Biochemist: The target is GSK3-beta interaction protein from Mirini.

Its sequence is: MDSPDLLWEEEARAVILDVQAHVKEIGISPILHSTNSRVYLNLTTLECQPFTVELSSAGFRTVAKKYNSIDDEAGTYFDTPYALLTVLSPAFPGSFADLLRRKLEGINNDHGSCSGE

The starting nanobody is: DVQLVESGGGLVHPGGSLRLSCAASGRTSYLYGMGWFRQAPGKDREFVAAILLNKDNTYYADSVQGRFTISRDNDKNSVYLQMNSLKPEDTAVYYCAARHLYSLNFDEETFDYWGRGTQVTVSS

Predicted starting complex, target first:
Amino acid sequence: MDSPDLLWEEEARAVILDVQAHVKEIGISPILHSTNSRVYLNLTTLECQPFTVELSSAGFRTVAKKYNSIDDEAGTYFDTPYALLTVLSPAFPGSFADLLRRKLEGINNDHGSCSGE
Amino acid sequence: DVQLVESGGGLVHPGGSLRLSCAASGRTSYLYGMGWFRQAPGKDREFVAAILLNKDNTYYADSVQGRFTISRDNDKNSVYLQMNSLKPEDTAVYYCAARHLYSLNFDEETFDYWGRGTQVTVSS
């Protein structure tokens, strides 16, 4: 048995599916192991800004401005990943609106990497 | 904490086919991407193909598009590379790679775990 806290990992995977189109990168932290009460996500916003995000029954909060870290800069709790991203990522509201518009027009979305500027 | 083991390499004539397999073990629940890279003698390691594990979206280098197919099986811990219409230029050591990130950047530095490689030789 290799996954002691599958419930929160499953919740994290659902969150990733919901928001992956609106960030540059996202994944479950391979370093900050999940527990029965929380899981950690690494994400990089469309502005190429990295964060470690904690997901628990209290909601979502940043816990560092770099991957795989917990530091003194913990943020406030948000109820949804969309609320968190609205604060962290000025481009997020436009990305969501643009994806919706493209789906209504039948256009597939695409976006570049941070190394490509 | 993730180990990757490649298999299926070998010697084949031009125009032939091979199927590479990569088995992942360890803490695989954090993986969101797996793929294949290759390195010919004297050359840099180059991207071949990747699959993003949440929706099985697939991506290919231009040099293999239409000839190679990446896929995974139902147990989700193994990926395959079906290589058809093989050319001498495909001769290389093929490496399985895996990562925790969902990303559309396939540069090798975005991959966290690497196998030891399997040799593919295409020769008449």

Structural biologist: Every structure and binding effect we discuss is predicted, and none is measured.

Biochemist: The first round is Y102R, numbering straight along the chain. Is predicted binding lower or higher afterward?

Structural biologist: Y102, in the binder's CDR3, rests against target Q20 and makes a backbone-to-backbone hydrogen bond with target I26. Predicted binding is far lower after the mutation, so the starting design remains the parent. The variant has no reliable placement on the target. A charged side chain probably suits this spot poorly.

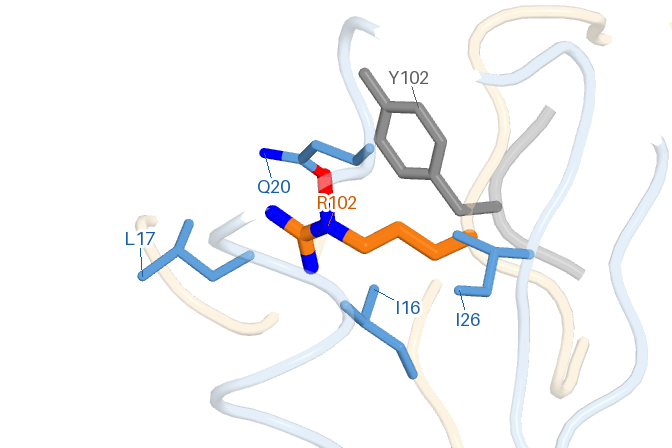
Y102R is shown with the old side chain in gray, the new one in orange, and target I16, L17, Q20 and I26 in blue. Dashes in these pictures mark polar contacts in a single prediction; some don't hold up in repeat predictions, and the text doesn't count them.

Biochemist: Is the H100Y variant expected to bind more tightly than the parent?

Structural biologist: H100, also in CDR3, lies against target G27 and P30 and hydrogen bonds to target N42. Yes, the variant is predicted to bind more tightly, and it becomes the parent. The tyrosine sits on target I28 and P30, and the binder shifts. Binder R27 gives up packing against target H33 and gains a salt bridge with target E9. Binder Y30 moves its hydrogen bond from target E9 to E10, and leaves target P30 while meeting R13. The larger ring may suit the nonpolar isoleucine and proline, though the rearranged contacts could also contribute.

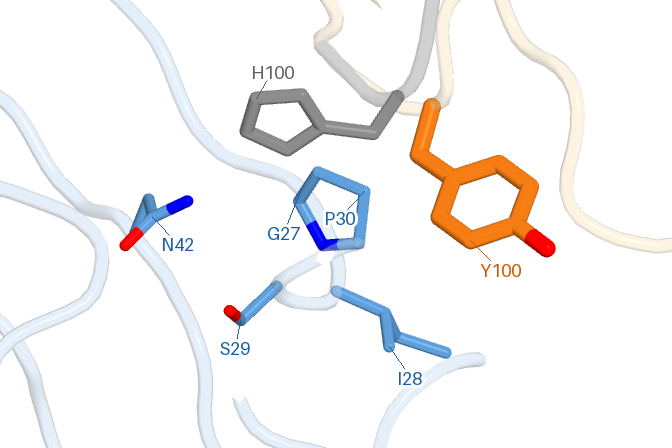
H100Y is shown with target G27, I28, S29, P30 and N42.

Biochemist: Is Y100D harmful or helpful?

Structural biologist: The parent's Y100 covers target I28 and P30. The mutation is very harmful in the prediction, so tyrosine stays. No dependable binding arrangement emerges, perhaps because a short, charged aspartate cannot cover that nonpolar surface and is costly to pull out of water.

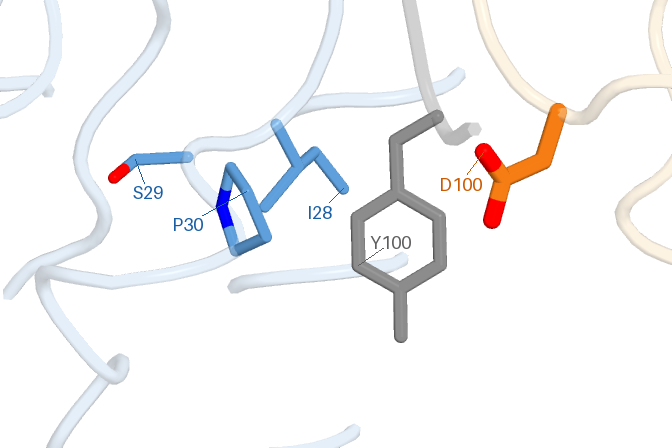
Y100D is shown with target I28, S29 and P30.

Biochemist: Is modelled binding lower or higher after S29K, in CDR1?

Structural biologist: In the current parent, S29 only grazes target R13. Modelled binding is higher, and S29K is carried forward. The lysine forms a salt bridge with target E10, although it also comes near the positive charge of target R13. Presumably the attraction outweighs the repulsion.

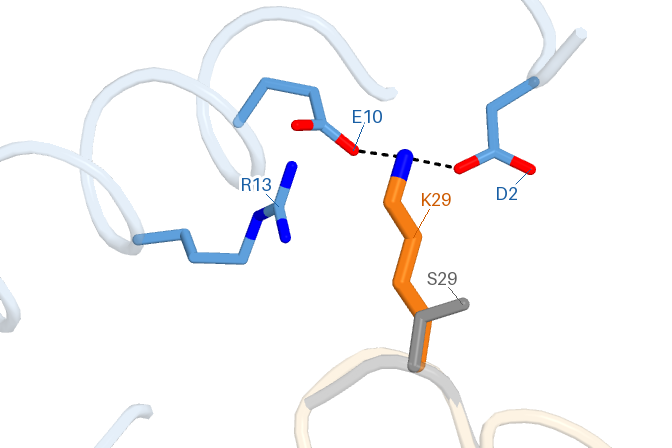
S29K is shown with target D2, E10 and R13.

Biochemist: Is the Y102M variant predicted to bind more tightly than this new parent?

Structural biologist: Binder Y102 still touches target Q20 and pairs with the backbone of target I26. No, the variant is predicted to bind about as tightly, and the parent keeps tyrosine. Methionine preserves both contacts, which suggests that a sizeable, mostly nonpolar side chain can serve here without a ring.

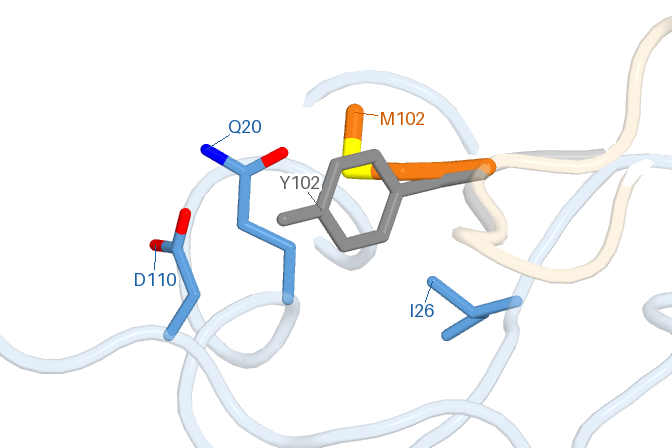
Y102M is shown with target Q20, I26 and D110.

Biochemist: Does Y100F hurt or help?

Structural biologist: This replaces the binder tyrosine lying over target I28 and P30. It apparently does neither, as computed binding is about the same, so Y100 stays. Phenylalanine meets the same residues, implying that the ring matters more than the hydroxyl.

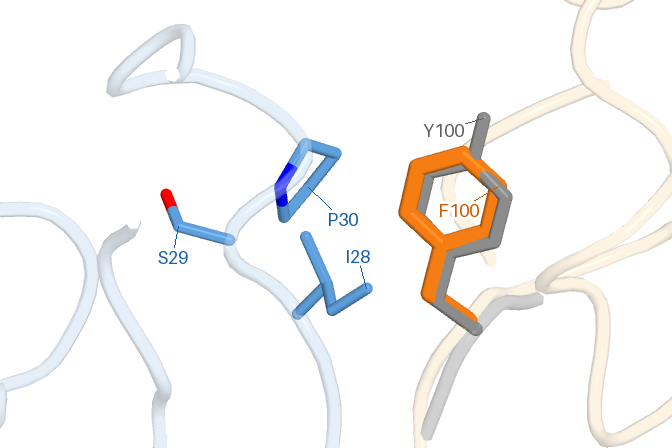
Y100F is shown with target I28, S29 and P30.

Biochemist: Does predicted binding fall or rise with Y59F?

Structural biologist: Y59, in the binder's CDR2, has no consistent contact with the target. Predicted binding is essentially the same, and the parent is unchanged. Phenylalanine makes no lasting contact either, so the hydroxyl probably has little role at the interface.

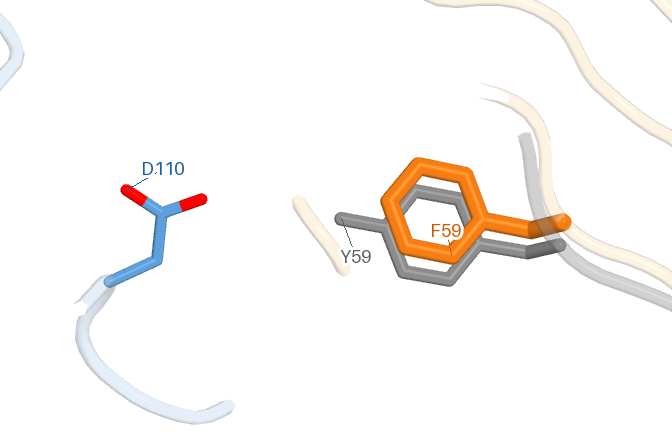
Y59F is shown with target D110.

Biochemist: Should we expect the Y102F variant to bind more tightly than the parent?

Structural biologist: This round removes the hydroxyl from the binder residue that leans on target Q20 and bonds to the backbone of target I26. No, expect it to bind about as tightly, and Y102 is retained. Phenylalanine keeps those interactions and also packs against target I26, with no clear benefit. The hydroxyl seems dispensable here too.

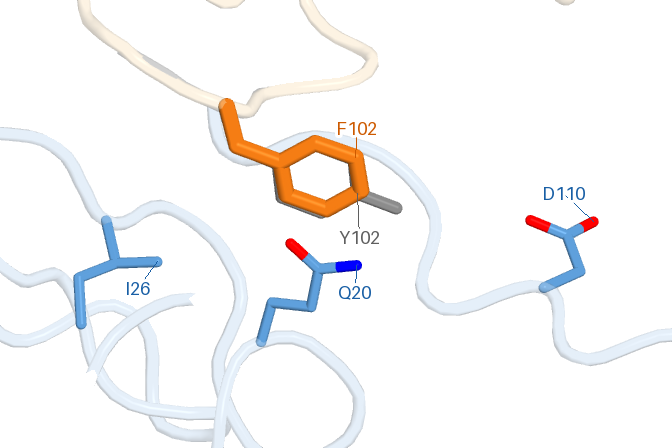
Y102F is shown with target Q20, I26 and D110.

Biochemist: Is S103N harmful or helpful?

Structural biologist: S103, in the binder's CDR3, sits against target E25 and hydrogen bonds to it. The mutation is predicted to be very harmful and is dropped. The variant cannot be placed on the target with confidence. Asparagine can donate hydrogen bonds too, so the trouble may be its greater size or different geometry.

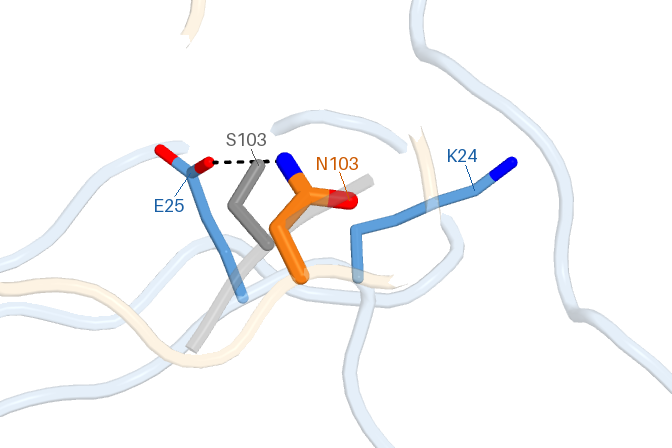
S103N is shown with target K24 and E25.

Biochemist: Is computed binding lower or higher after L101F?

Structural biologist: L101, in the same binder loop, nestles among target E25, I26 and Y67. Computed binding is far lower, so leucine stays. There is no trustworthy pose to inspect. Both side chains are hydrophobic, which points to shape: a broad, rigid ring may not fit where the branched leucine does.

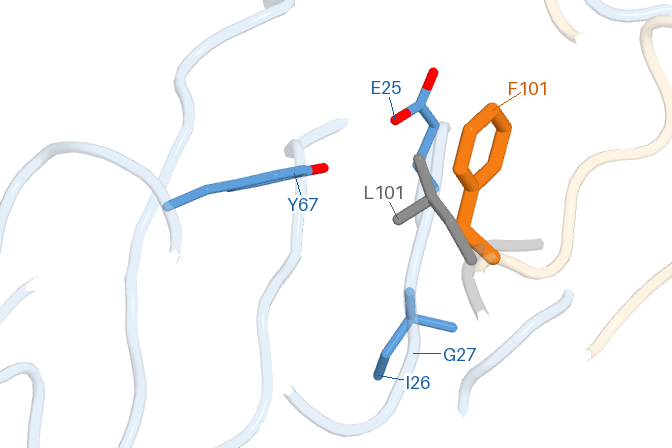
L101F is shown with target E25, I26, G27 and Y67.

Biochemist: Is the Y100H variant predicted to bind more tightly than the parent?

Structural biologist: That puts the original histidine in place of the binder tyrosine on target I28 and P30, now with K29 present. No, it is predicted to bind far less tightly, and Y100 stays. No convincing complex emerges. A smaller, more polar ring plausibly covers this patch less well, but the contacts don't explain why histidine supports a pose in the starting design and not here.

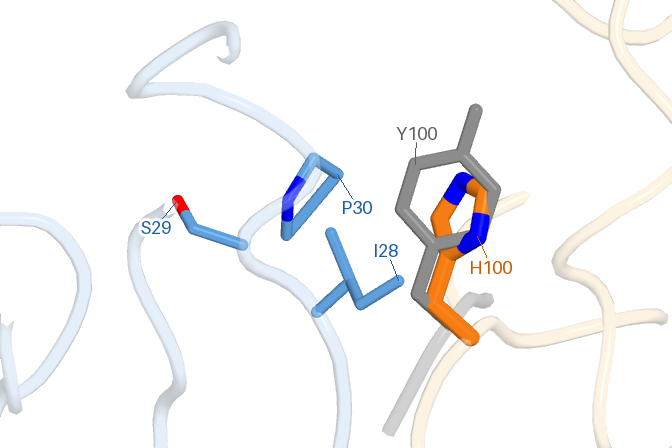
Y100H is shown with target I28, S29 and P30.

Biochemist: Is Y32L harmful or helpful?

Structural biologist: Y32, in the binder's CDR1, rests on target I16. The mutation is helpful, by prediction, and joins the parent. Leucine touches the same isoleucine, so the contacts alone don't explain the gain. A smaller aliphatic side chain may simply fit more comfortably against it.

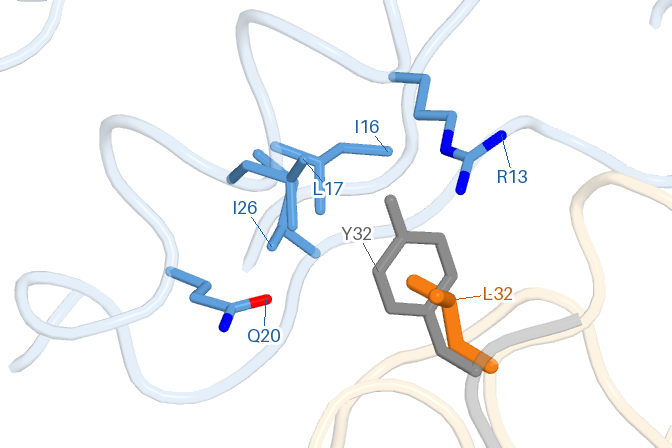
Y32L is shown with target R13, I16, L17, Q20 and I26.

Biochemist: Is expected binding lower or higher after Y102N?

Structural biologist: In this parent, Y102 lies against both Q20 and I26 of the target and keeps its backbone hydrogen bond to I26. Expected binding is much lower, so tyrosine remains. Asparagine holds the backbone bond and even hydrogen bonds to target Q20, but the packing is gone. Since methionine and phenylalanine are tolerated while arginine and asparagine are not, this position seems to need uncharged, largely nonpolar bulk.

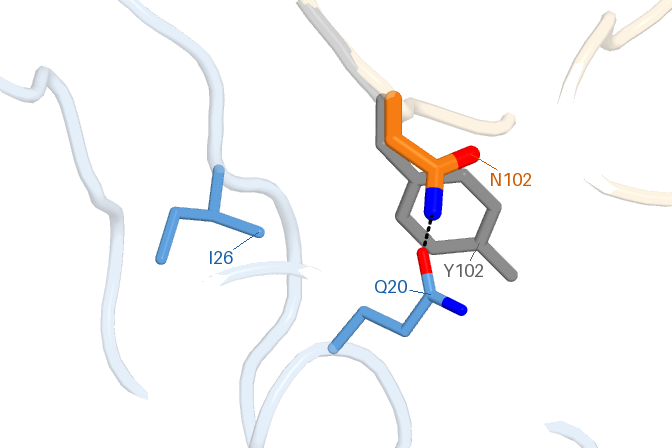
Y102N is shown with target Q20 and I26.

Biochemist: Does the N54Y variant, as modelled, bind more tightly than the parent?

Structural biologist: N54, in the binder's CDR2, hydrogen bonds to target Q20. No, it is modelled to bind less tightly and is not kept. The tyrosine lies against target L17 instead, and binder Y102 loses its packing against target I26. The new hydrophobic contact apparently doesn't repay those losses.

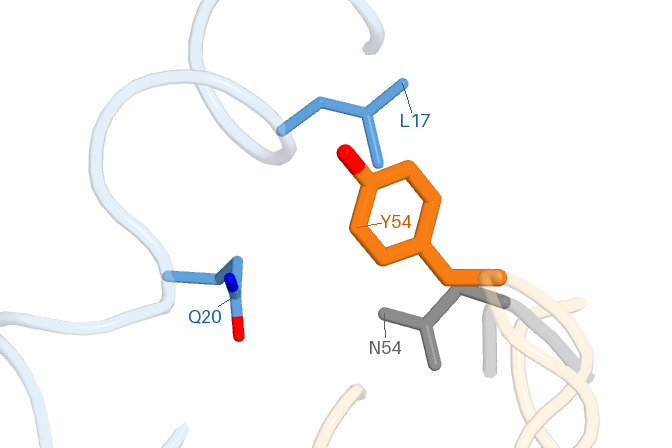
N54Y is shown with target L17 and Q20.

Biochemist: Does L104F hurt or help?

Structural biologist: L104, in the binder's CDR3, just brushes H111, G112 and S113 in a target loop. The mutation hurts predicted binding, so the parent keeps leucine. Phenylalanine settles against target H111, a contact that doesn't account for the decline. The ring may be awkward to accommodate beside this fairly polar loop.

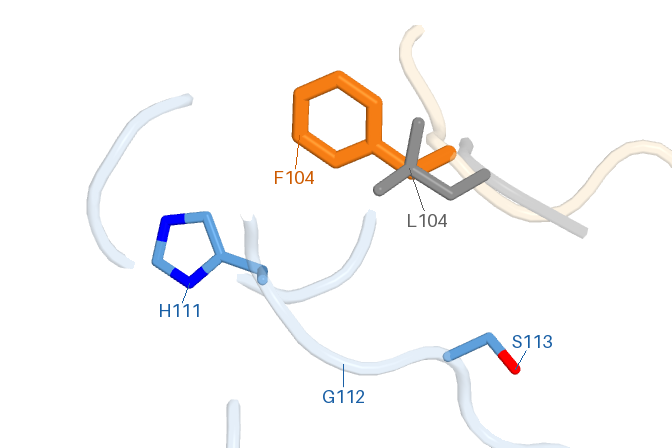
L104F is shown with target H111, G112 and S113.

Biochemist: Is predicted binding lower or higher after S103E?

Structural biologist: Binder S103 is still tucked against target E25 and hydrogen bonded to it. Predicted binding is far lower, and serine stays. The variant finds no credible position on the target. Glutamate would probably repel target E25, but neutral asparagine also fares badly, so size may be the shared problem.

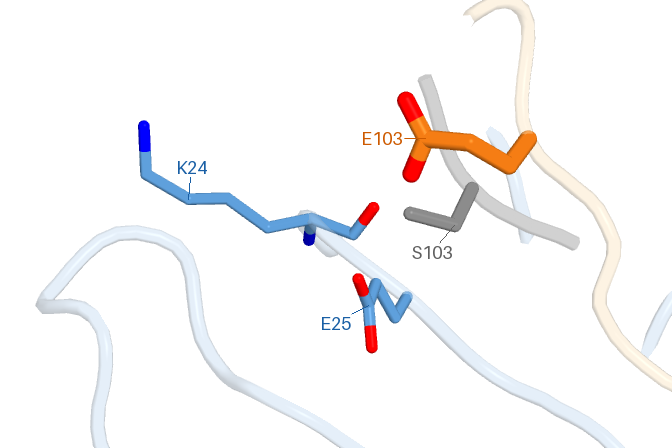
S103E is shown with target K24 and E25.

Biochemist: Which design comes out best overall?

Structural biologist: The one carrying S29K/Y32L/H100Y. It is predicted to bind far better than the starting design, and its interface is modelled with confidence.

Its sequence is: DVQLVESGGGLVHPGGSLRLSCAASGRTKYLLGMGWFRQAPGKDREFVAAILLNKDNTYYADSVQGRFTISRDNDKNSVYLQMNSLKPEDTAVYYCAARYLYSLNFDEETFDYWGRGTQVTVSS

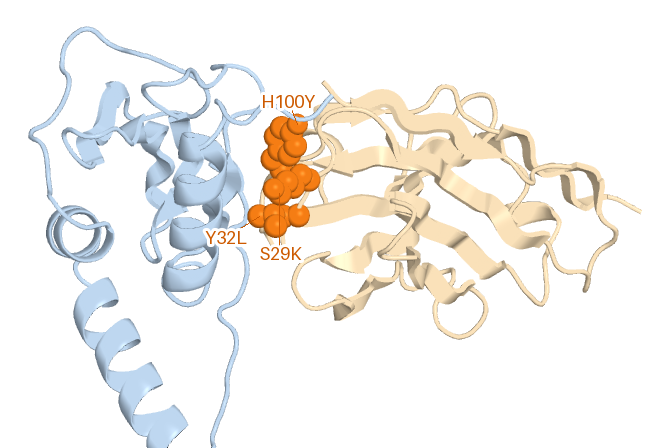
The final complex is shown with the target in pale blue, the binder in pale orange, and the side chains changed by S29K/Y32L/H100Y as orange spheres.

Biochemist: What does this target want from a binder?

Structural biologist: The predictions favor a CDR3 fitted closely along the target strand around I26. At binder position 100, they favor tyrosine or phenylalanine over target P30. Position 101 suits leucine, against target E25, I26 and Y67. Position 102 pairs with the backbone of target I26 and takes tyrosine, phenylalanine or methionine against target Q20. Position 103 suits a small serine hydrogen bonded to target E25.

Around that core, the favored design meets the target's helical residues with complementary chemistry. Binder R27 and K29 form salt bridges with target E9 and E10, respectively, and binder Y30 packs alongside, though no mutation tests positions 27 or 30. Leucine is preferred to tyrosine at binder position 32, against target I16, and asparagine at binder position 54 supplies a hydrogen bond to target Q20.

The predictions argue against aspartate or histidine at binder position 100, arginine or asparagine at 102, and the larger asparagine or glutamate at 103. They also disfavor adding aromatic bulk at 54, 101 or 104, even where it brings a new contact.